# Tuning an antibody against a SpoIIAA-like protein

The target is a SpoIIAA-like protein from Flavobacteriia: MNITYEKHSLYPEAILIRNFVGKVVANDIIESWKYLYKHQLINDSTKGLINNLQGCELMMDLESFTLLLNYMKSMKYIKNIKIAVIADNPKTIIFPILGHEQERELNIKPFSTMDAAVNWVLLDMSV

The starting binder is an antibody Fv: VH: QVQLQQWGAGLLKPSETLSLTCAVYGGSFRGYYLSWIRQPPGKGLEWIGEISYSGNTDYNPSLKSRVTISVDTSKNQFSLKLSSVTAADTAVYYCARDHVGGVDGDGDNWGQGTLVTVSS VL: DVVMTQSPLSLPVTPGEPASISCRSSQSFGNNRWGNAADWYLQKPGQSPQLLIYLDDDRASGVPDRFSGSGSGTDFTLKISRVEAEDVGVYYCMQFPKGVTTFGQGTKVEIK

Predicted complex (target, then binder):
């Protein structure tokens, strides 16, 4: 099991955490999105998804990134949530940056800490 | 270009175990849910269950006590076992690859179907 | 357990005329984006089922634009704006709440 799920301890209705463990390929992330949809782990109360990639080996090249991006673009309601990526190396950080640049409707951003990711996901709650 | 091919014994006696295998050719196995669905003659579709590449399973609650779905990632295959069959289990059985989460067009791939008859 | 109920179960049609099939889920799952959406399948005579509509209203690749879907709450509808002879078969609605896939009973569409 390369991707696991937990609700944030302080914001369980607003934030779902995906923990990436070991070697992860683009198709594993696609399977994970399908799992979230099939089991309704994301709903109208969900403000954001925090992907924790600290310590994982992300096996991504440009071709497999394009596969993942195309899948996410096919999800018409993806624009309604924020996607924070906690990453600790350049190869992992580049993909959320490229994702946002290629698809402006994707609210995806990299962070170095859980606290920063949480603060960004909740930022619009002051409205 | 994606093809699902399925095989297994088509004639069973009551109390035997139904065993079917499905292979995915010409397409991705990883990243998909793989399902078994059945259709009794002249009747509607009944979902049996599904498995993901990583081994996550969900089963129809009415069949859960008798059903096992497994995956062999090295062979790009998944299988169905349904124990303690009766005449009510006579149906055409299909394997399928999912289209979940907004993927269109290419994601709806079904096997050719296998008629399984449970004799008396 | 979720039950999907289709109406009508038999629908004789004349080519060129519109057709409509209704489906109702026994349980609501919030908005239709994350669990309250329905999919539609067509099983033509002698064939495996094929996807027509997913997420209430998105057409699968290669599906003609005469097919359209809609959904609101627990009620979902498939419409064919002008039926053609090739549209005969059995239509199924489907949901998969909490990972459990449930089909409607099917609607048999045939030329009268």
């Amino acid at each position: 099991m390369n991707i696991t799920y937990e609700k944030h301890s302080l914001y369980p209705e607003a934030i779902l955490i995906r923990n990436f463990v070991g070697k992860v390929v683009a198709n594993d992330i696609i399977e994970s999105w399908k799992y979230l949809y099939k089991h309704q782990l994301i709903n109208d109360s969900t403000k954001g998804l925090i992907n924790n990639l600290q310590g994982c080996e992300l096996m991504m090249d440009l071709e497999s990134f394009t596969l993942l991006l195309n899948y996410m673009k096919s999800m018409k309601y993806i624009k309604n949530i924020k996607i924070a990526v906690i990453a600790d190396n350049p190869k992992t950080i580049i993909f959320p940056i490229l994702g946002h640049e290629q698809e402006r409707e994707l609210n995806i951003k990299p962070f170095s800490t859980m606290d920063a990711a949480v603060n960004w996901v909740l930022l619009d709650m002051s409205v | 270009q994606v093809q699902l091919q399925q095989w297994g014994a088509g004639l069973l006696k009551p109390s035997e175990t139904l065993s079917l295998t499905c292979a995915v050719y010409g397409g991705s196995f990883r990243g998909y849910y793989l399902s078994w669905i059945r259709q009794p003659p002249g009747k509607g579709l009944e979902w049996i269950g599904e498995i993901s590449y990583s081994g996550n399973t969900d089963y129809n609650p009415s069949l859960k006590s008798r059903v096992t779905i497994s995956v062999d990632t090295s062979k790009n295959q998944f299988s169905l076992k349904l124990s303690s069959v009766t005449a009510a289990d006579t149906a055409v059985y299909y394997c399928a690859r999912d289209h979940v989460g907004g993927v269109d067009g290419d994601g709806d791939n079904w096997g050719q179907g296998t008629l399984v008859t449970v004799s008396s | 357990d979720v039950v999907m109920t289709q109406s009508p179960l038999s629908l004789p049609v004349t080519p060129g005329e519109p057709a409509s099939i209704s489906c109702r889920s026994s349980q609501s799952f919030g908005n239709n984006r994350w669990g309250n959406a329905a999919d539609w399948y067509l099983q033509k005579p002698g064939q495996s089922p094929q996807l027509l509509i997913y997420l209430d209203d998105d057409r699968a690749s290669g599906v003609p634009d005469r097919f359209s879907g809609s959904g609101s709450g627990t009620d979902f509808t498939l419409k064919i704006s002008r039926v053609e002879a090739e549209d005969v078969g059995v239509y199924y609605c489907m949901q998969f709440p909490k990972g459990v896939t449930t089909f409607g009973q099917g609607t048999k569409v045939e030329i009268k």

Antibody residues carry the label HC (heavy chain) or LC (light chain), and unlabelled residues belong to the target. Numbering runs sequentially along each chain, not by an antibody scheme. All structures and binding changes here are computed predictions, not laboratory observations.

The site centres on a target helix bearing Asp28, Glu31, Lys34, Tyr37 and Lys38. The HC meets its charged side chains with salt bridges and hydrogen bonds. The LC covers Tyr37 and the neighbouring surface around Ile42, Asp44, Lys76 and Tyr77.

## Round 1: LC N31K and W34L

With LC N31K and W34L, both in CDR-L1, the design ranks better than the start. LC Trp34 lies against Tyr37, Ile42, Asn43, Met75 and Tyr77. The smaller leucine keeps Tyr37 and Ile42 and reaches Trp33 and Leu36, suggesting a closer fit in this hydrophobic patch. LC position 31 only grazes Asp44 either way, while HC Val100 shifts its packing to Tyr71. Both mutations carry forward, their separate contributions unknown.

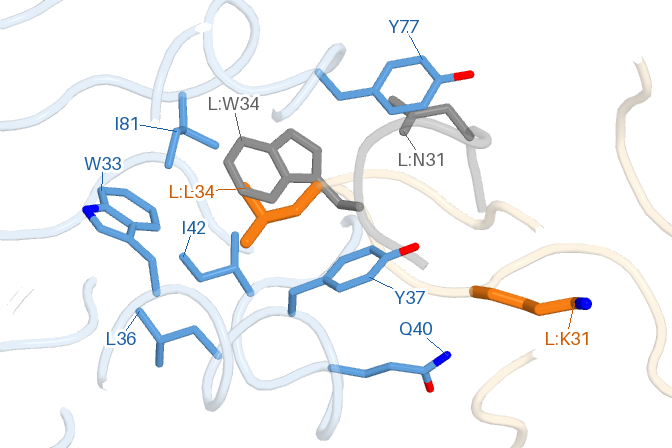
LC W34L and N31K near Trp33, Leu36, Tyr37 and Ile42, with old side chains in gray overlaid on the new pose, new ones in orange and target residues in blue. Each close-up shows one of several predicted models, with close polar atoms joined by dashes; the text goes by what most predictions agree on, which may be fewer bonds.

## Round 2: HC S52K and N56I

Predicted binding is much weaker with HC S52K and N56I in CDR-H2. HC Ser52 hydrogen-bonds to Glu31, which HC Asn56 only brushes. Lysine might seem a natural partner for glutamate, but it may be too long for this space. The variant cannot be placed reliably, so that remains a guess.

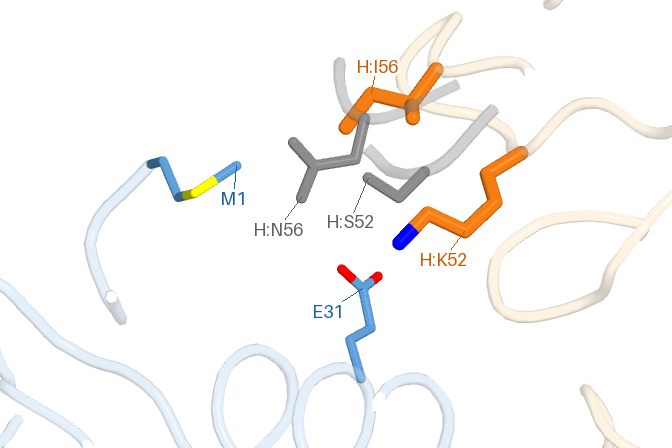
HC S52K and N56I beside Met1 and Glu31.

## Round 3: HC E50S, S54T and D98L with LC L34D

Combining HC E50S, S54T and D98L with LC L34D ranks far worse. No dependable pose emerges, but the mutations remove the acids that pair with target lysines: HC Glu50 with Lys38, and HC Asp98 with Lys34. They also alter HC Ser54, a partner of Glu31, and give LC position 34 a charge where it faces hydrophobic residues. Any of these could contribute.

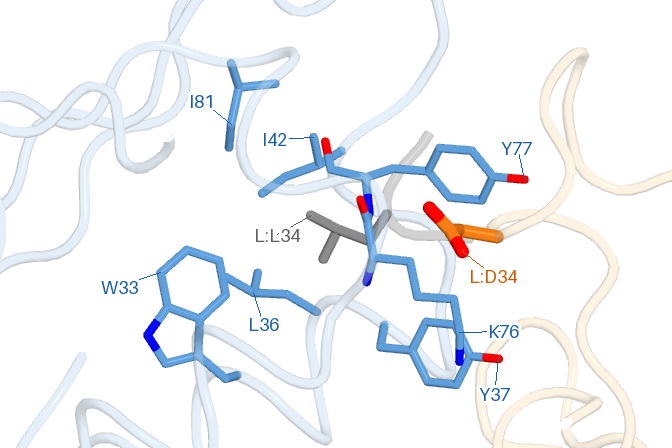
LC L34D overlaid on the earlier pose, among Trp33, Leu36, Tyr37 and Ile42.

## Round 4: HC G31I and LC G99I

HC G31I and LC G99I sharply reduce predicted binding. In CDR-H1, HC Gly31 hydrogen-bonds to Lys34 through its backbone, while LC Gly99 in CDR-L3 skims Lys38 and His39. The variant's placement is uncertain, but branched side chains may crowd these close approaches or distort the loops.

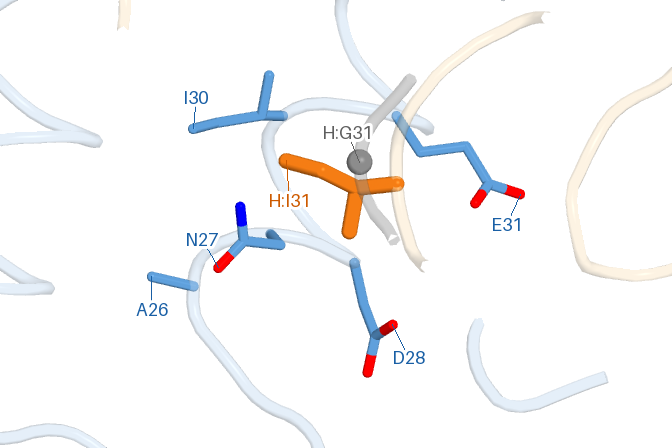
HC G31I overlaid on the earlier pose, near Asn27, Asp28, Ile30 and Glu31.

## Round 5: HC V100S and LC D58Y

The pair HC V100S and LC D58Y ranks far worse. HC Val100 in CDR-H3 nestles against Ile30, Leu67 and Tyr71, whereas serine hardly reaches the target. In CDR-L2, the new tyrosine rests on Lys76 but cannot replace the aspartate's salt bridge to it. Contacts gained elsewhere apparently fail to offset the lost hydrophobic packing and charge pairing.

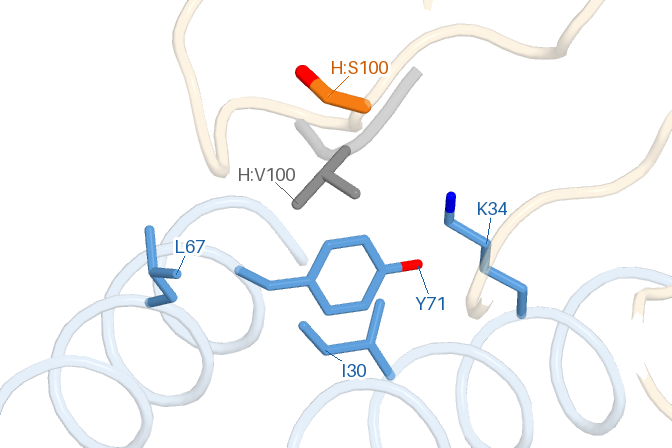
HC V100S with Ile30, Lys34, Leu67 and Tyr71.

## Round 6: LC N32Y and T101W

Predicted binding falls steeply with LC N32Y and T101W. LC Asn32 hydrogen-bonds to the backbone of Tyr37 and touches Gln40, while LC Thr101 has no lasting target contact. Large rings could disturb either loop, but there is no trustworthy pose to show how.

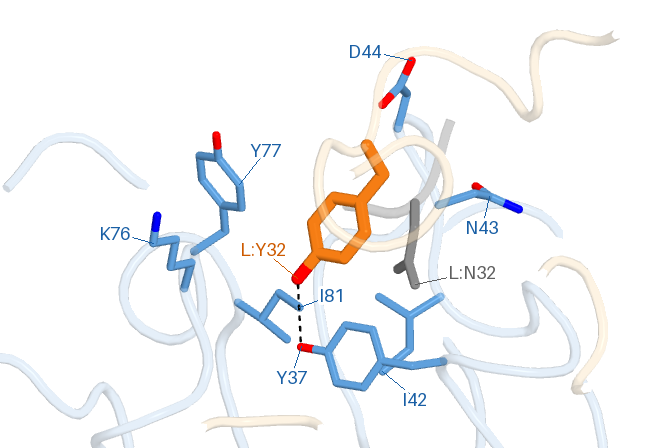
LC N32Y near Tyr37, Ile42, Asn43 and Asp44.

## Round 7: LC L34F

On its own, LC L34F ranks worse. Phenylalanine keeps Ile42 but leaves Trp33, Leu36 and Tyr37 for Met75, Tyr77 and Ile81, partly echoing the original tryptophan. Across the interface, HC Arg30 loses its salt bridge to Asp28. An aromatic ring here seems to seat the antibody less well than leucine does.

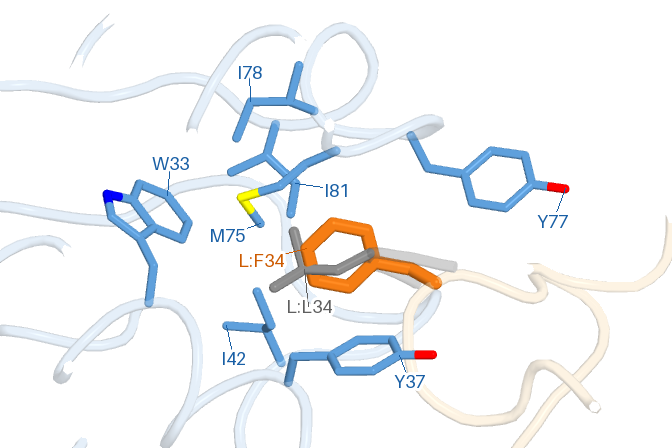
LC L34F among Ile42, Met75, Tyr77 and Ile81.

## Round 8: LC L55W

LC L55W leaves predicted binding essentially unchanged. Like leucine, tryptophan at this CDR-L2 position touches Tyr37 and Ser74. It adds packing against Met75 and Lys76 but loses a backbone hydrogen bond to Lys76, perhaps an even trade. The round 1 design remains the best so far.

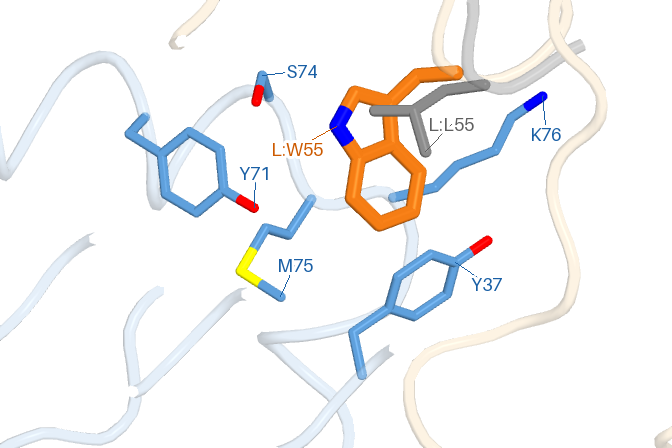
LC L55W beside Tyr37, Ser74, Met75 and Lys76.

## Round 9: HC V100M

Predicted binding is improved by HC V100M. Valine contacts Ile30, Leu67 and Tyr71, whereas methionine keeps only Ile30, so local packing does not explain the gain. LC Asp56 acquires a hydrogen bond to Tyr77, hinting that the flexible side chain lets the interface settle differently. The mutation is kept.

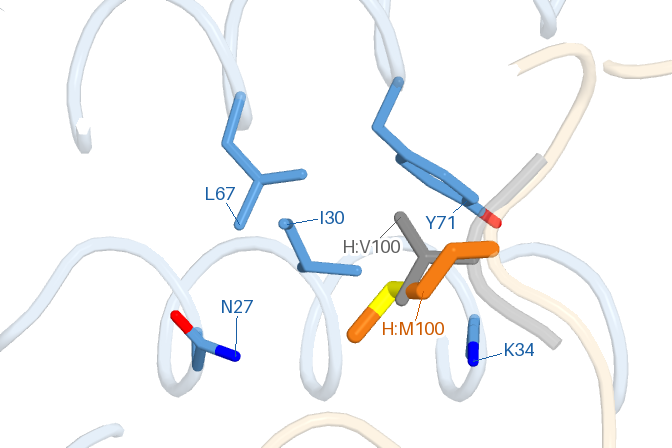
HC V100M with Ile30, Leu67 and Tyr71.

## Round 10: LC R33K and P97A

LC R33K with P97A ranks about level with the best design so far. LC Arg33 lies along Ile42, Asn43 and Asp44 and bonds to the backbones of Thr46 and Asn80. Lysine instead rests on Tyr77, near the like charge of Lys76. In CDR-L3, alanine makes faint contact where proline has no steady partner, and neighbouring LC Lys98 gains backbone hydrogen bonds to Lys38 and Gln40. Gains and losses may cancel, and the pair is not adopted.

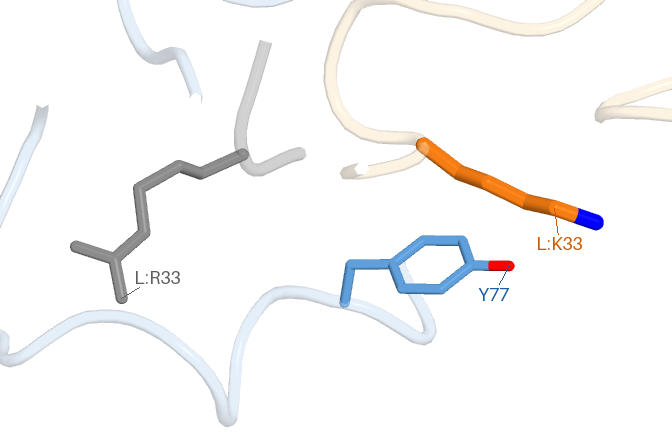
LC R33K beside Tyr77, with the old binder overlaid on the new pose.

## Round 11: HC Y33F and M100I

Together, HC Y33F and M100I weaken predicted binding. Either ring at HC position 33 lies against Glu31 and Lys34. Isoleucine trades methionine's Ile30 contact for Lys34, Tyr37, Lys38 and a backbone bond to Tyr71. Hydrogen bonds from HC Asp58 to His39 and HC His99 to Lys34 disappear. The larger shift is at HC position 100, though neither mutation is isolated.

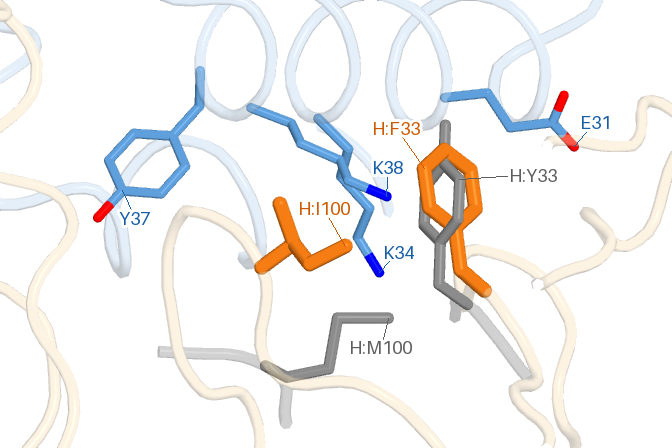
HC M100I and Y33F near Glu31, Lys34, Tyr37 and Lys38, with the old binder overlaid on the new pose.

## Round 12: HC N56Y

HC N56Y makes no clear difference to predicted binding. Asparagine only brushes Met1 and Glu31, while tyrosine leans on Tyr35. This added contact seems too peripheral to matter, and the asparagine stays.

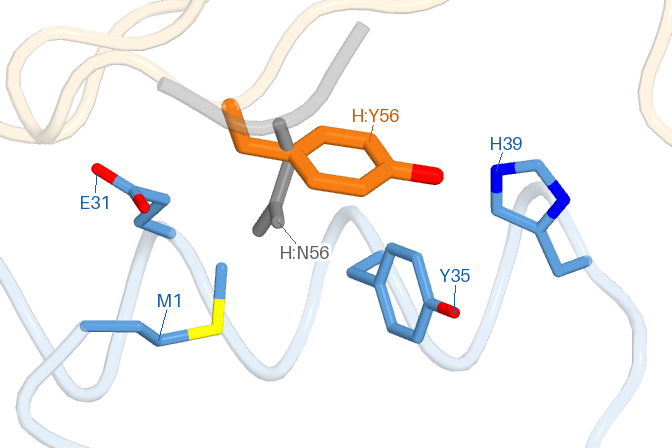
HC N56Y with Met1, Glu31, Tyr35 and His39.

## Round 13: HC D98N and LC F96Y

The variant with HC D98N and LC F96Y ranks far worse. Both changes look conservative, yet asparagine lacks the charge that pairs HC Asp98 with Lys34, and tyrosine adds a hydroxyl where LC Phe96 meets Tyr37 and Lys38. Either could be costly, and no reliable pose is available to distinguish them.

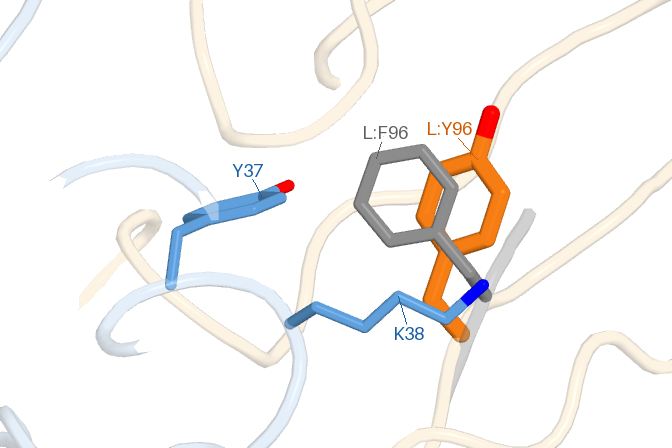
LC F96Y beside Tyr37 and Lys38.

## Round 14: HC F29I and Y33F with LC K31N and P97A

Predicted binding is stronger with HC F29I and Y33F plus LC K31N and P97A. HC Phe33 keeps tyrosine's contacts with Glu31 and Lys34 and adds Tyr35 and Lys38. The restored LC Asn31 makes a backbone hydrogen bond to Asp44 in place of lysine's packing. HC position 29 has no steady target contact before or after.

As in round 10, LC P97A comes with backbone bonds from LC Lys98 to Lys38 and Gln40, suggesting that removing proline frees the loop to approach. No single mutation can take the credit, and all four carry forward.

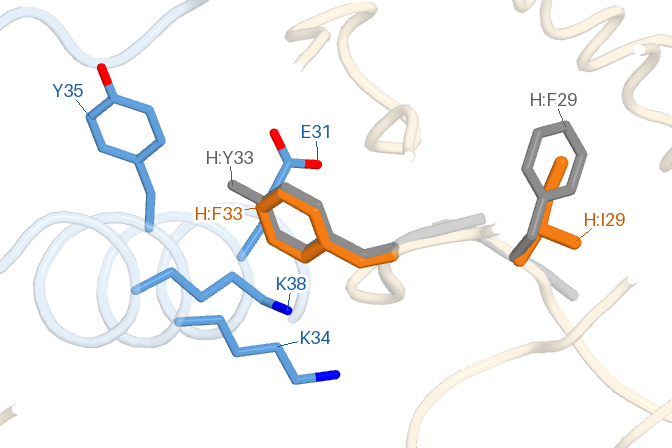
HC Y33F and F29I with Glu31, Lys34, Tyr35 and Lys38.

## Round 15: HC F33W and M100I with LC F96P and K98P

HC F33W and M100I, joined by LC F96P and K98P, greatly reduce predicted binding. Tryptophan loses Glu31, and isoleucine again leaves Ile30. The prolines touch Tyr37 and His39, but the backbone hydrogen bonds from these positions to Lys38 and Gln40 vanish. That fits proline's rigidity and missing amide hydrogen, although all four changes may share the blame.

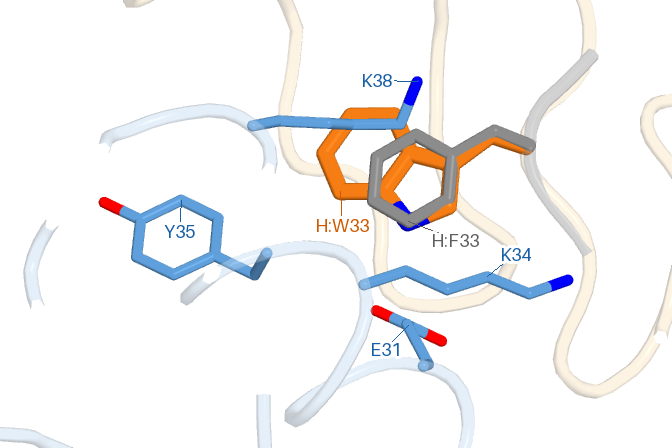
HC F33W near Glu31, Lys34, Tyr35 and Lys38.

## Round 16: LC G35S and G99N

With LC G35S and G99N, the design ranks far worse. Both glycines make backbone hydrogen bonds, LC Gly35 to Gln40 and LC Gly99 to Lys38. The variant has no convincing pose, but even small side chains may disfavour the loop shapes these bonds need.

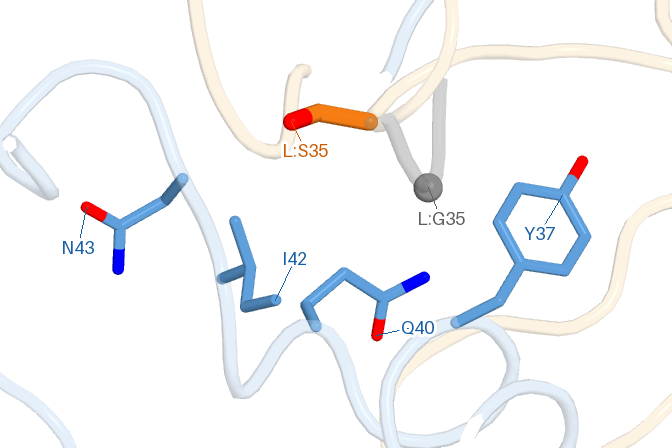
LC G35S overlaid on the earlier pose, near Tyr37, Gln40, Ile42 and Asn43.

## What this target wants from a binder

The best design overall comes from round 14 and ranks far better than the start. It carries HC F29I, Y33F and V100M with LC W34L and P97A, and its interface is modelled with confidence.

Its sequence is: VH: QVQLQQWGAGLLKPSETLSLTCAVYGGSIRGYFLSWIRQPPGKGLEWIGEISYSGNTDYNPSLKSRVTISVDTSKNQFSLKLSSVTAADTAVYYCARDHMGGVDGDGDNWGQGTLVTVSS VL: DVVMTQSPLSLPVTPGEPASISCRSSQSFGNNRLGNAADWYLQKPGQSPQLLIYLDDDRASGVPDRFSGSGSGTDFTLKISRVEAEDVGVYYCMQFAKGVTTFGQGTKVEIK

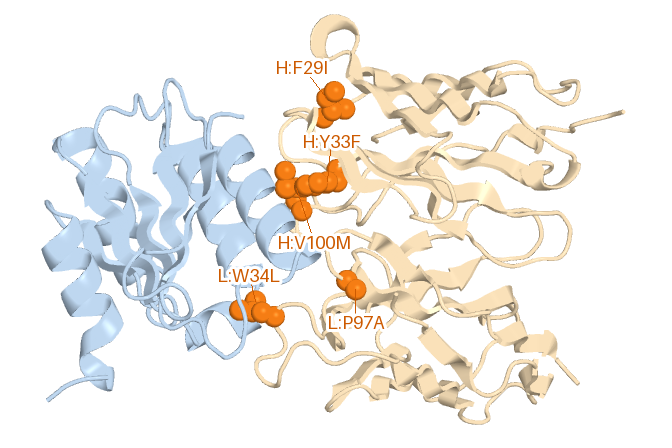
The final complex, with the target in pale blue, the antibody in pale orange and side chains that differ from the start as orange spheres.

The predictions favor matching the target's charges: HC Glu50 with Lys38, HC Asp98 with Lys34, HC Arg30 with Asp28, and LC Asp57 and Asp58 with Lys76. Small hydroxyl side chains at HC positions 52 and 54 suit Glu31.

For packing, they favor leucine over an aromatic ring at LC position 34, and methionine over valine at HC position 100, each supported by a single mutation. Phenylalanines at HC position 33 and LC position 96 cover the central helix, and alanine at LC position 97 appears to help CDR-L3 bond to Lys38 and Gln40.

The predictions argue against removing the paired acids, putting polar residues at the hydrophobic contacts, adding prolines where the backbone binds, or replacing HC Gly31, LC Gly35 or LC Gly99. These warnings rest on combined mutations, so each is less certain alone. Extra aromatic bulk at LC position 55 or HC position 56 brings new contacts but no predicted gain.